A glycine within a helix, leaving a stretch of backbone uncovered, was the most distinctive residue of the site, which otherwise mixed hydrophobic, polar and basic side chains. The target was a bacterial protein containing the putative catalytic core domain of the NTP pyrophosphohydrolase MazG.

Its sequence was: MNSFDEVVDDRIEKIRSVLQKKAVEYSGNGDRFHNFNVAARIVGSTPEKALQGMMLKHLVSVFDLVEWAQTGDERLSEPMIDEKIGDLINYLILLEAMLKQRVSTNET

The starting design was a 71-residue minibinder: DLKAFVKSFSESSSKFAILVLLEDMFAGKISIKEAIDILKEVKEGQYSERYSRAIDVLEELLAEREAEEAQ

Co-folded model of the target and the binder:
Amino acid sequence: MNSFDEVVDDRIEKIRSVLQKKAVEYSGNGDRFHNFNVAARIVGSTPEKALQGMMLKHLVSVFDLVEWAQTGDERLSEPMIDEKIGDLINYLILLEAMLKQRVSTNET
Amino acid sequence: DLKAFVKSFSESSSKFAILVLLEDMFAGKISIKEAIDILKEVKEGQYSERYSRAIDVLEELLAEREAEEAQ
Repeated sequence: MNSFDEVVDDRIEKIRSVLQKKAVEYSGNGDRFHNFNVAARIVGSTPEKALQGMMLKHLVSVFDLVEWAQTGDERLSEPMIDEKIGDLINYLILLEAMLKQRVSTNET
Repeated sequence: DLKAFVKSFSESSSKFAILVLLEDMFAGKISIKEAIDILKEVKEGQYSERYSRAIDVLEELLAEREAEEAQ
């Protein structure tokens, strides 16, 4: 993994693999936002707020990567970077879709 | 430090703890039964309506899942 363009292309493919391929699998098993709706019911919040709360763990994990870069920690590796960054990106894409769904519903 | 960051949220700490637990359950790292057991143990150490609501909702989900599996 060397060029910026390669990083971008690889990330786009990882997003498609996780969020689009799993969406096809989920169409037979339920709503992709179901877990966030359950979580929202439990904590007395909106599904967007529940997603935000779950995302906090992943945000902290990304901050750990930044700290490891400063200290030279051996835990900083390409697989760890891919996992932690990817988790946060995927949550943000889900949040974007959820917010857009809300706006579209309210415009009726 | 994550512990210090989390402890700075007085009311939201139970929300965060529940959301971390639920994420692990949804990912399949723990079962619904295990999540319920953890919440009951935490509730005995610290009272919260939020923990009671979480237990009730998860018991409903477990019952629905068991009914579907019996088919």

All structures were predicted, and every judgement of binding was computed from them rather than measured. Each round compared a mutated binder with the best design so far, termed the reference.

In round 1, the binder carrying F26->Q + R50->Y underperformed the starting design in predicted binding. F26 had packed against target N35, V38 and M54, and R50 against target V43. The variant could not be placed reliably, so the loss of aromatic packing was only a plausible cause.

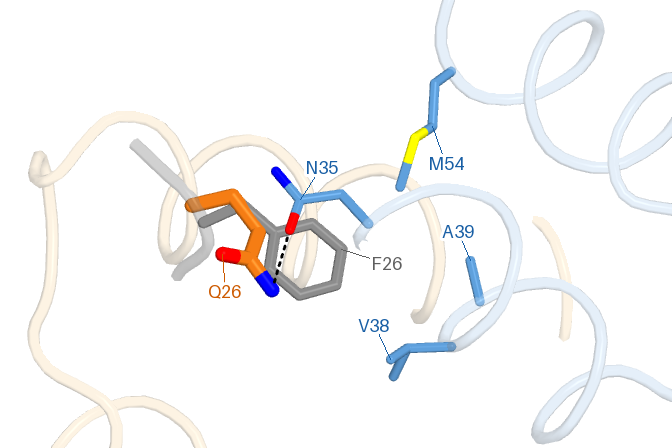
F26->Q beside target N35, V38, A39 and M54, with the old side chain gray, the new one orange and target residues blue. Here and below, any dashes link polar atoms that lie close in one sampled model; only those that persist from model to model count as bonds in the text.

In round 2, F26->R + E60->P appeared to compromise modelled binding severely. No dependable pose emerged. Arginine presumably suited the greasy patch around F26 poorly, while proline removed the carboxylate that had paired with target R41 and may have distorted binder helix 4.

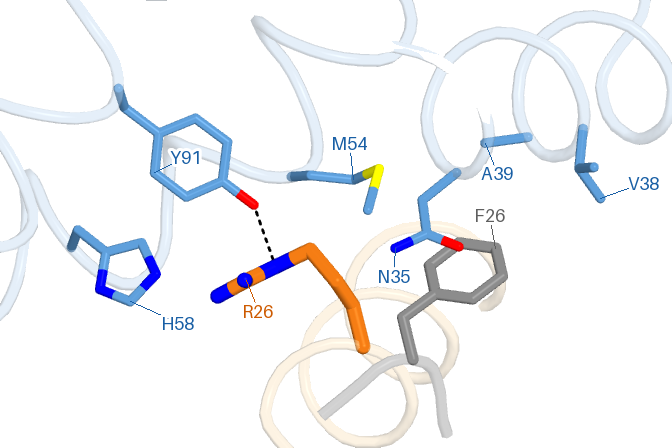
F26->R among target N35, V38, M54, H58 and Y91.

With L2->N + L58->A applied in round 3, predicted binding was greatly reduced. L58 had rested on target I42, whereas L2 had no steady contact. The new pose was uncertain, and removing two leucines could have harmed either the interface or the binder's own core.

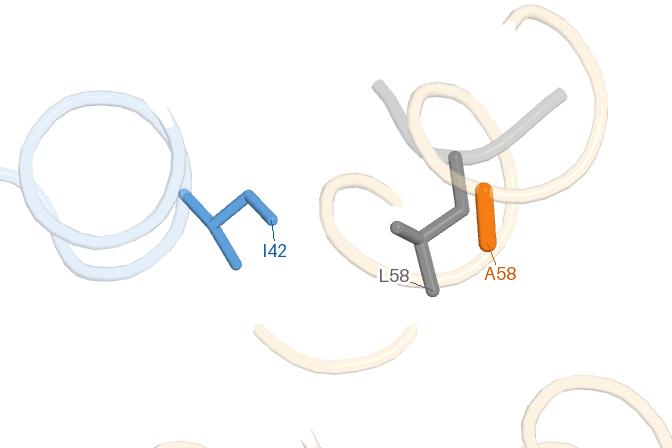
L58->A beside target I42.

Predicted binding by the L19->G + E23->D variant surpassed that of the reference in round 4, and both mutations were carried forward. In binder helix 2, L19 had covered target V43, A50, G53 and M54, while glycine only grazed the last two. D23 kept the hydrogen bonds to target H58 and Y91 and packed against M54, but lacked the salt bridge to K57. Smaller side chains may have let the helices sit closer, although neither mutation was tested alone.

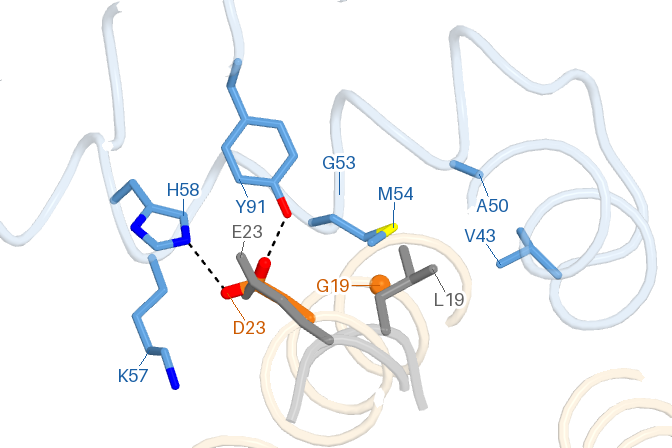
L19->G + E23->D facing target G53, M54, K57, H58 and Y91.

Round 5 set L2->Y + L61->I against this new reference, and its computed binding was inferior. Position 2 still made no steady contact, while position 61 exchanged a faint touch on target V38 for packing on I42. Binder A54 lost target I42, but salt bridges appeared elsewhere, so the contacts did not readily explain the decline.

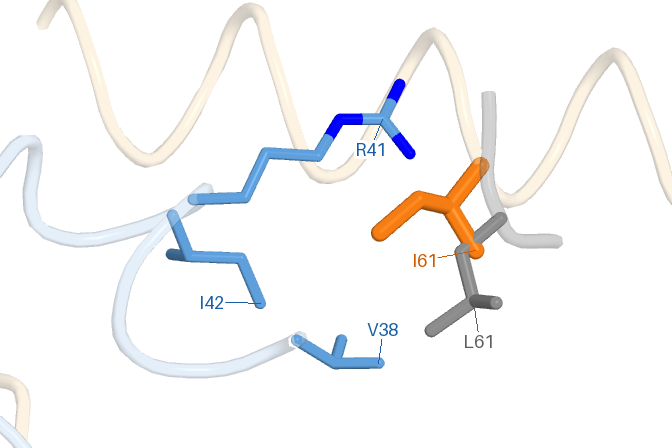
L61->I near target V38, R41 and I42.

Round 6 classed F16->Y + R53->H as affinity-enhancing in the model, and the pair was retained. Y16 preserved packing on target Q52 and added a hydrogen bond to K49. H53 hydrogen-bonded to the backbone of target R41, where arginine had merely brushed target V43 and G44. Either new polar contact could have helped.

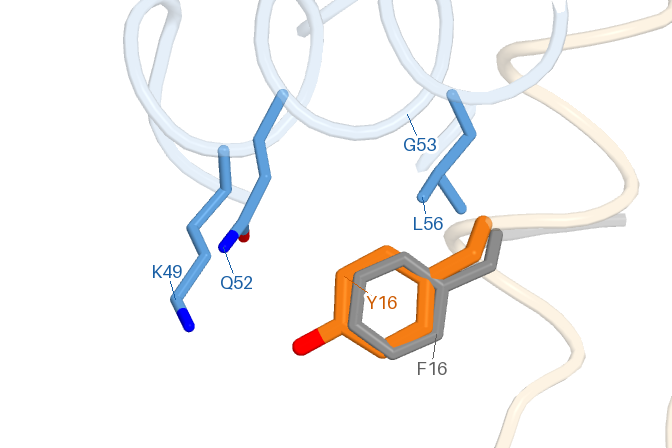
F16->Y with target K49, Q52, G53 and L56.

The binder carrying K15->L + M25->W was predicted to underperform the reference in round 7. L15 packed against target V43 and K49, which lysine had scarcely reached, and W25 made a new, glancing contact with target I42. Binder V20, however, lost its backbone hydrogen bond to target G53, perhaps reflecting a shift of helix 2.

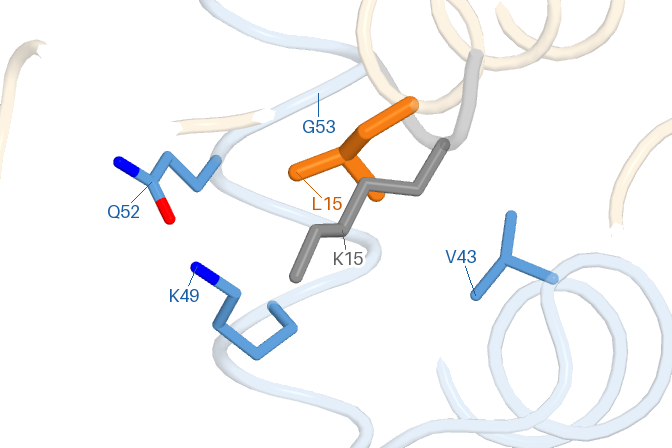
K15->L with target V43, K49, Q52 and G53.

In round 8, V20->G + L61->I appeared neutral for predicted binding and was set aside. Position 20 traded its bond to target G53 and packing on L56 and K57 for a backbone hydrogen bond to K57. Position 61 stayed on target I42. Gains and losses may have cancelled.

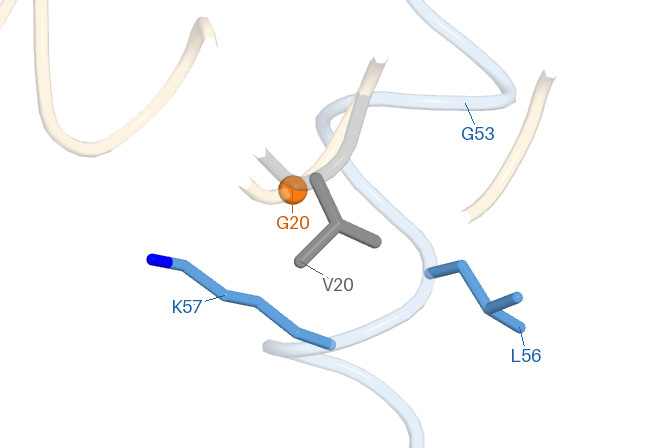
V20->G opposite target G53, L56 and K57.

With Y16->H + G19->A applied in round 9, binding was expected to be weaker. H16 lay against target L56, without the tyrosine's contacts to K49 and Q52. A19 pressed on target G53 and M54, and the backbone bond from binder V20 to target G53 disappeared. Even a methyl group may have held the helices apart, though losing the tyrosine could equally have been responsible.

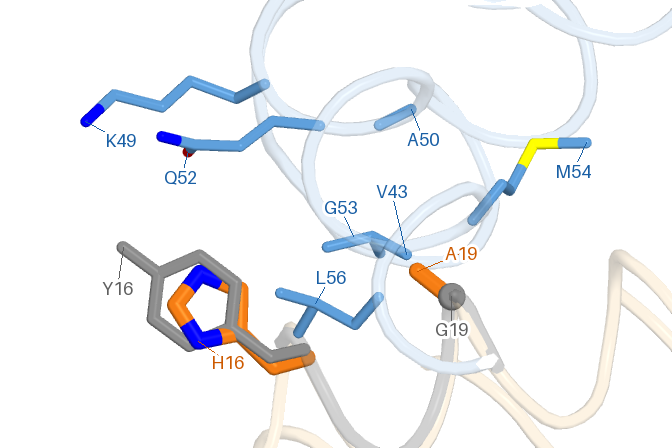
Y16->H + G19->A against target K49, Q52, G53, M54 and L56.

Modelled binding by the K15->L + V20->G + L61->I variant exceeded that of the reference in round 10, and all three mutations were kept. L15 replaced the lysine's faint contacts with packing on target V43, K49 and G53. G20 again bonded to target K57, I61 met target R41 and I42, and binder D23 gained a salt bridge to target K57. Only K15->L distinguished this variant from that of round 8, suggesting that its hydrophobic packing helped in this setting, although it had not sufficed alongside W25.

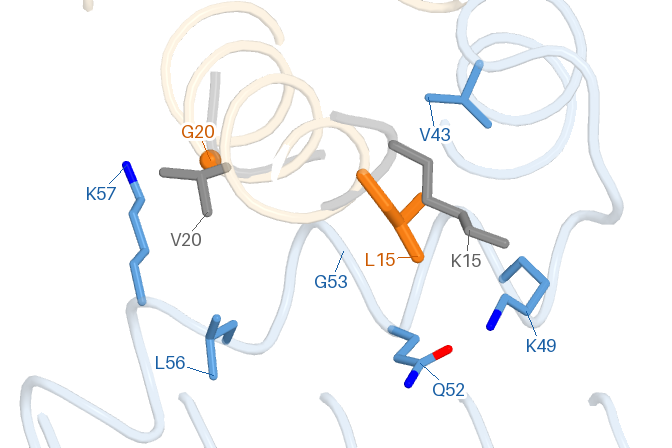
K15->L + V20->G along target V43, K49, G53, L56 and K57.

When round 11 compared L2->I + E11->P with the reference, its predicted binding was superior, and it became the new reference. I2 just reached target K57, while loop position 11 remained out of steady contact. Binder F5 and F9 gained packing on target K57 and L56, respectively, so the benefit may have come indirectly from repositioning helix 1 and the adjoining loop.

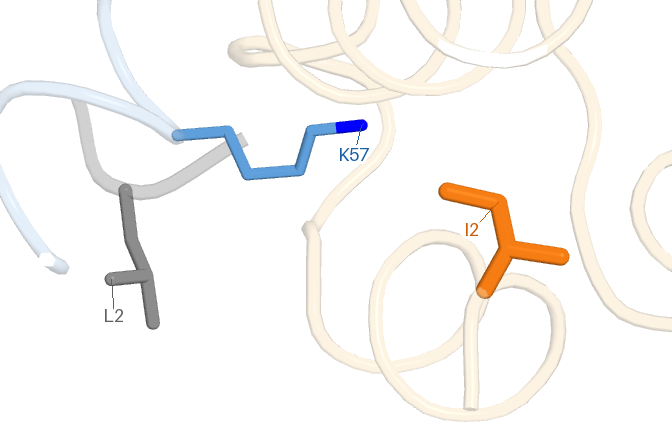
L2->I near target K57, with the old binder laid onto the new pose.

Round 12 classed A4->E + R65->E as neutral for computed affinity, and neither mutation was kept. Neither position engaged the target steadily before or after, which probably made the added negative charge immaterial.

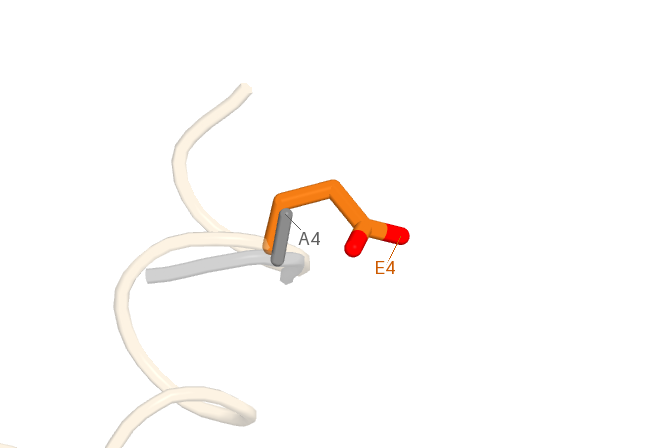
A4->E, with no target residue close enough to draw.

In round 13, the binder bearing F26->Y + L58->Y fell short of the reference in modelled binding. Y26 hydrogen-bonded to the backbone of target N35 but gave up the phenylalanine's packing on V38 and A39. Y58, like leucine, lay on target I42. Larger, more polar side chains apparently suited one or both hydrophobic positions less well.

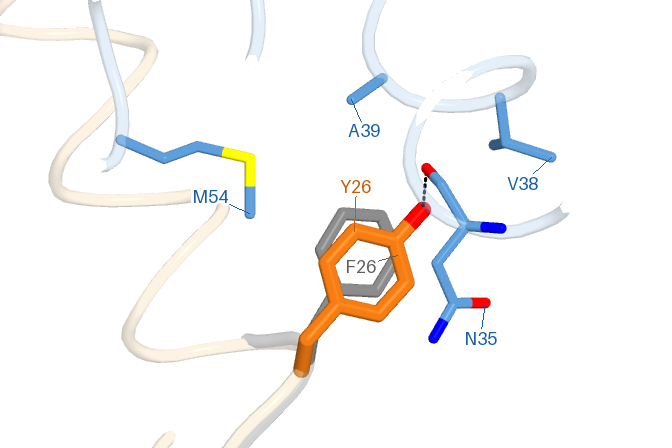
F26->Y among target N35, V38, A39 and M54.

In round 14, D24->N + M25->G appeared to weaken predicted binding sharply. D24 had formed a salt bridge with target K57, and M25 had lightly touched target I42. No reliable complex was obtained; the lost charge and a helix-destabilizing glycine were both possible causes.

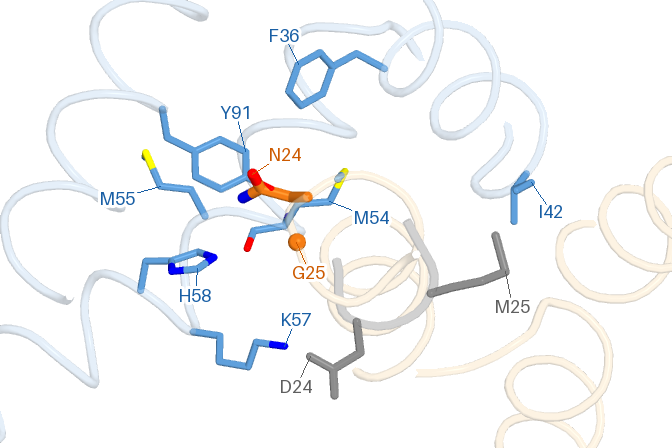
D24->N + M25->G laid onto the earlier design's pose, near target I42, M54, K57 and H58.

With M25->W + Q46->K applied in round 15, computed binding was maintained, and the reference stood. Tryptophan skimmed target V38 as well as I42, and loop position 46 stayed clear of the interface. The larger ring seemingly buried too little to matter.

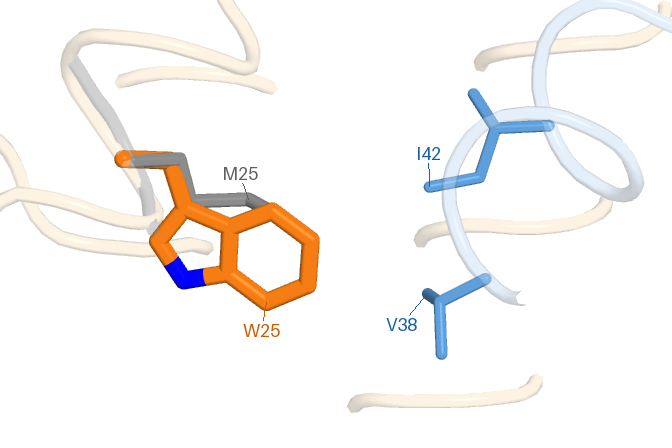
M25->W beside target V38 and I42.

Predicted binding by the S13->N + G45->E variant resembled that of the reference in round 16, and it was not adopted. Neither position had a steady partner in either form, and binder L15 lost its packing on target G53 at no evident cost.

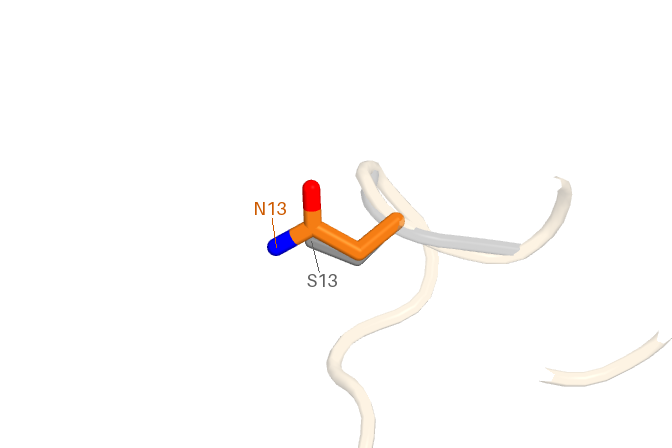
S13->N, with no target residue within drawing distance.

Round 17 set G45->E + Q46->K + R65->E against the reference, which was retained because their modelled binding was indistinguishable. All three positions remained outside the interface, and added packing between binder I61 and target R41 brought no apparent benefit.

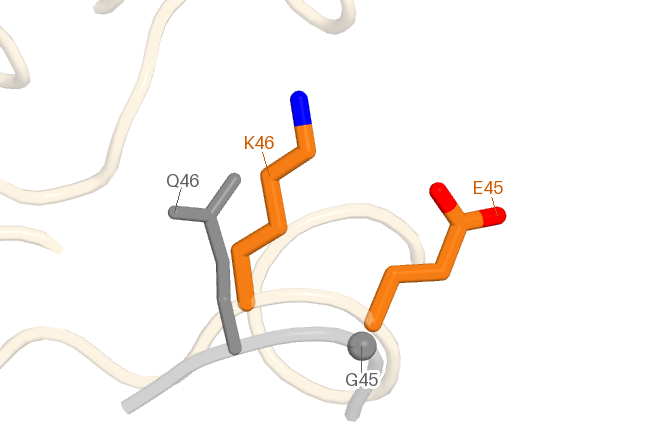
G45->E + Q46->K, with no target residue near enough to appear.

Round 18 classed F9->V + I18->F + L22->F as strongly affinity-reducing in the prediction. V9 lost the contact with target L56, F18 stayed on target V43, and F22 spread from target A39 and I42 onto V43 and M54. Binder F5, L15 and Y16 each lost an interaction, consistent with bulky rings displacing helix 2, a loosened loop, or both.

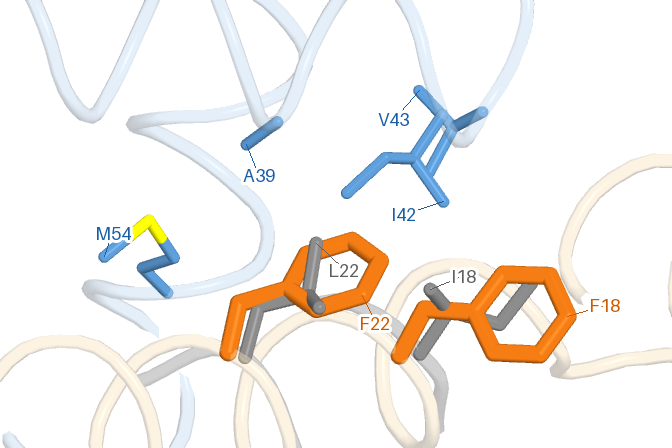
I18->F + L22->F against target A39, I42, V43 and M54.

The best design overall was that of round 11, predicted to bind far better than the start and modelled with a confident interface. It carried L2->I + E11->P + K15->L + F16->Y + G20 and G19 in place of valine and leucine + E23->D + R53->H + L61->I.

Its sequence was: DIKAFVKSFSPSSSLYAIGGLLDDMFAGKISIKEAIDILKEVKEGQYSERYSHAIDVLEEILAEREAEEAQ

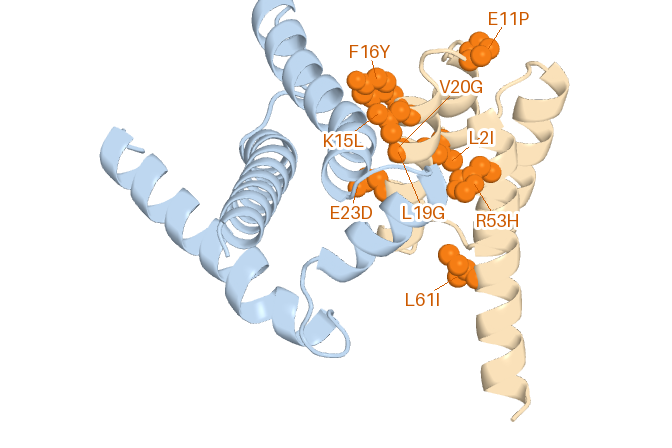
The final complex, with the target pale blue, the binder pale orange and side chains that differ from the start as orange spheres.

The predictions favored a binder whose helix 2 was small at its centre, with glycines at positions 19 and 20 near target G53 and K57. Around them, hydrophobic L15, I18, L22 and F26 covered the target surface formed by V38, A39, I42, V43 and M54, while binder Y16 offered target Q52 both packing and a hydrogen bond. Acidic residues at binder positions 23 and 24 paired with target K57, the former also bonding to H58 and Y91. Binder F5 and F9 added aromatic packing on target K57 and L56.

In helix 4, the favored design surrounded target I42 with aliphatic A54, V57, L58 and I61, met target R41 with acidic E60 and E64, and bonded to the target backbone through R50 and H53. Charge changes away from the interface made little predicted difference. Although the mutations came in groups, leaving individual blame uncertain, the predictions argued against polar replacements for binder F26, added bulk at positions 18, 19 and 22, alanine or tyrosine at 58, loss of the charge at 24, and helix-breaking residues at 25 or 60.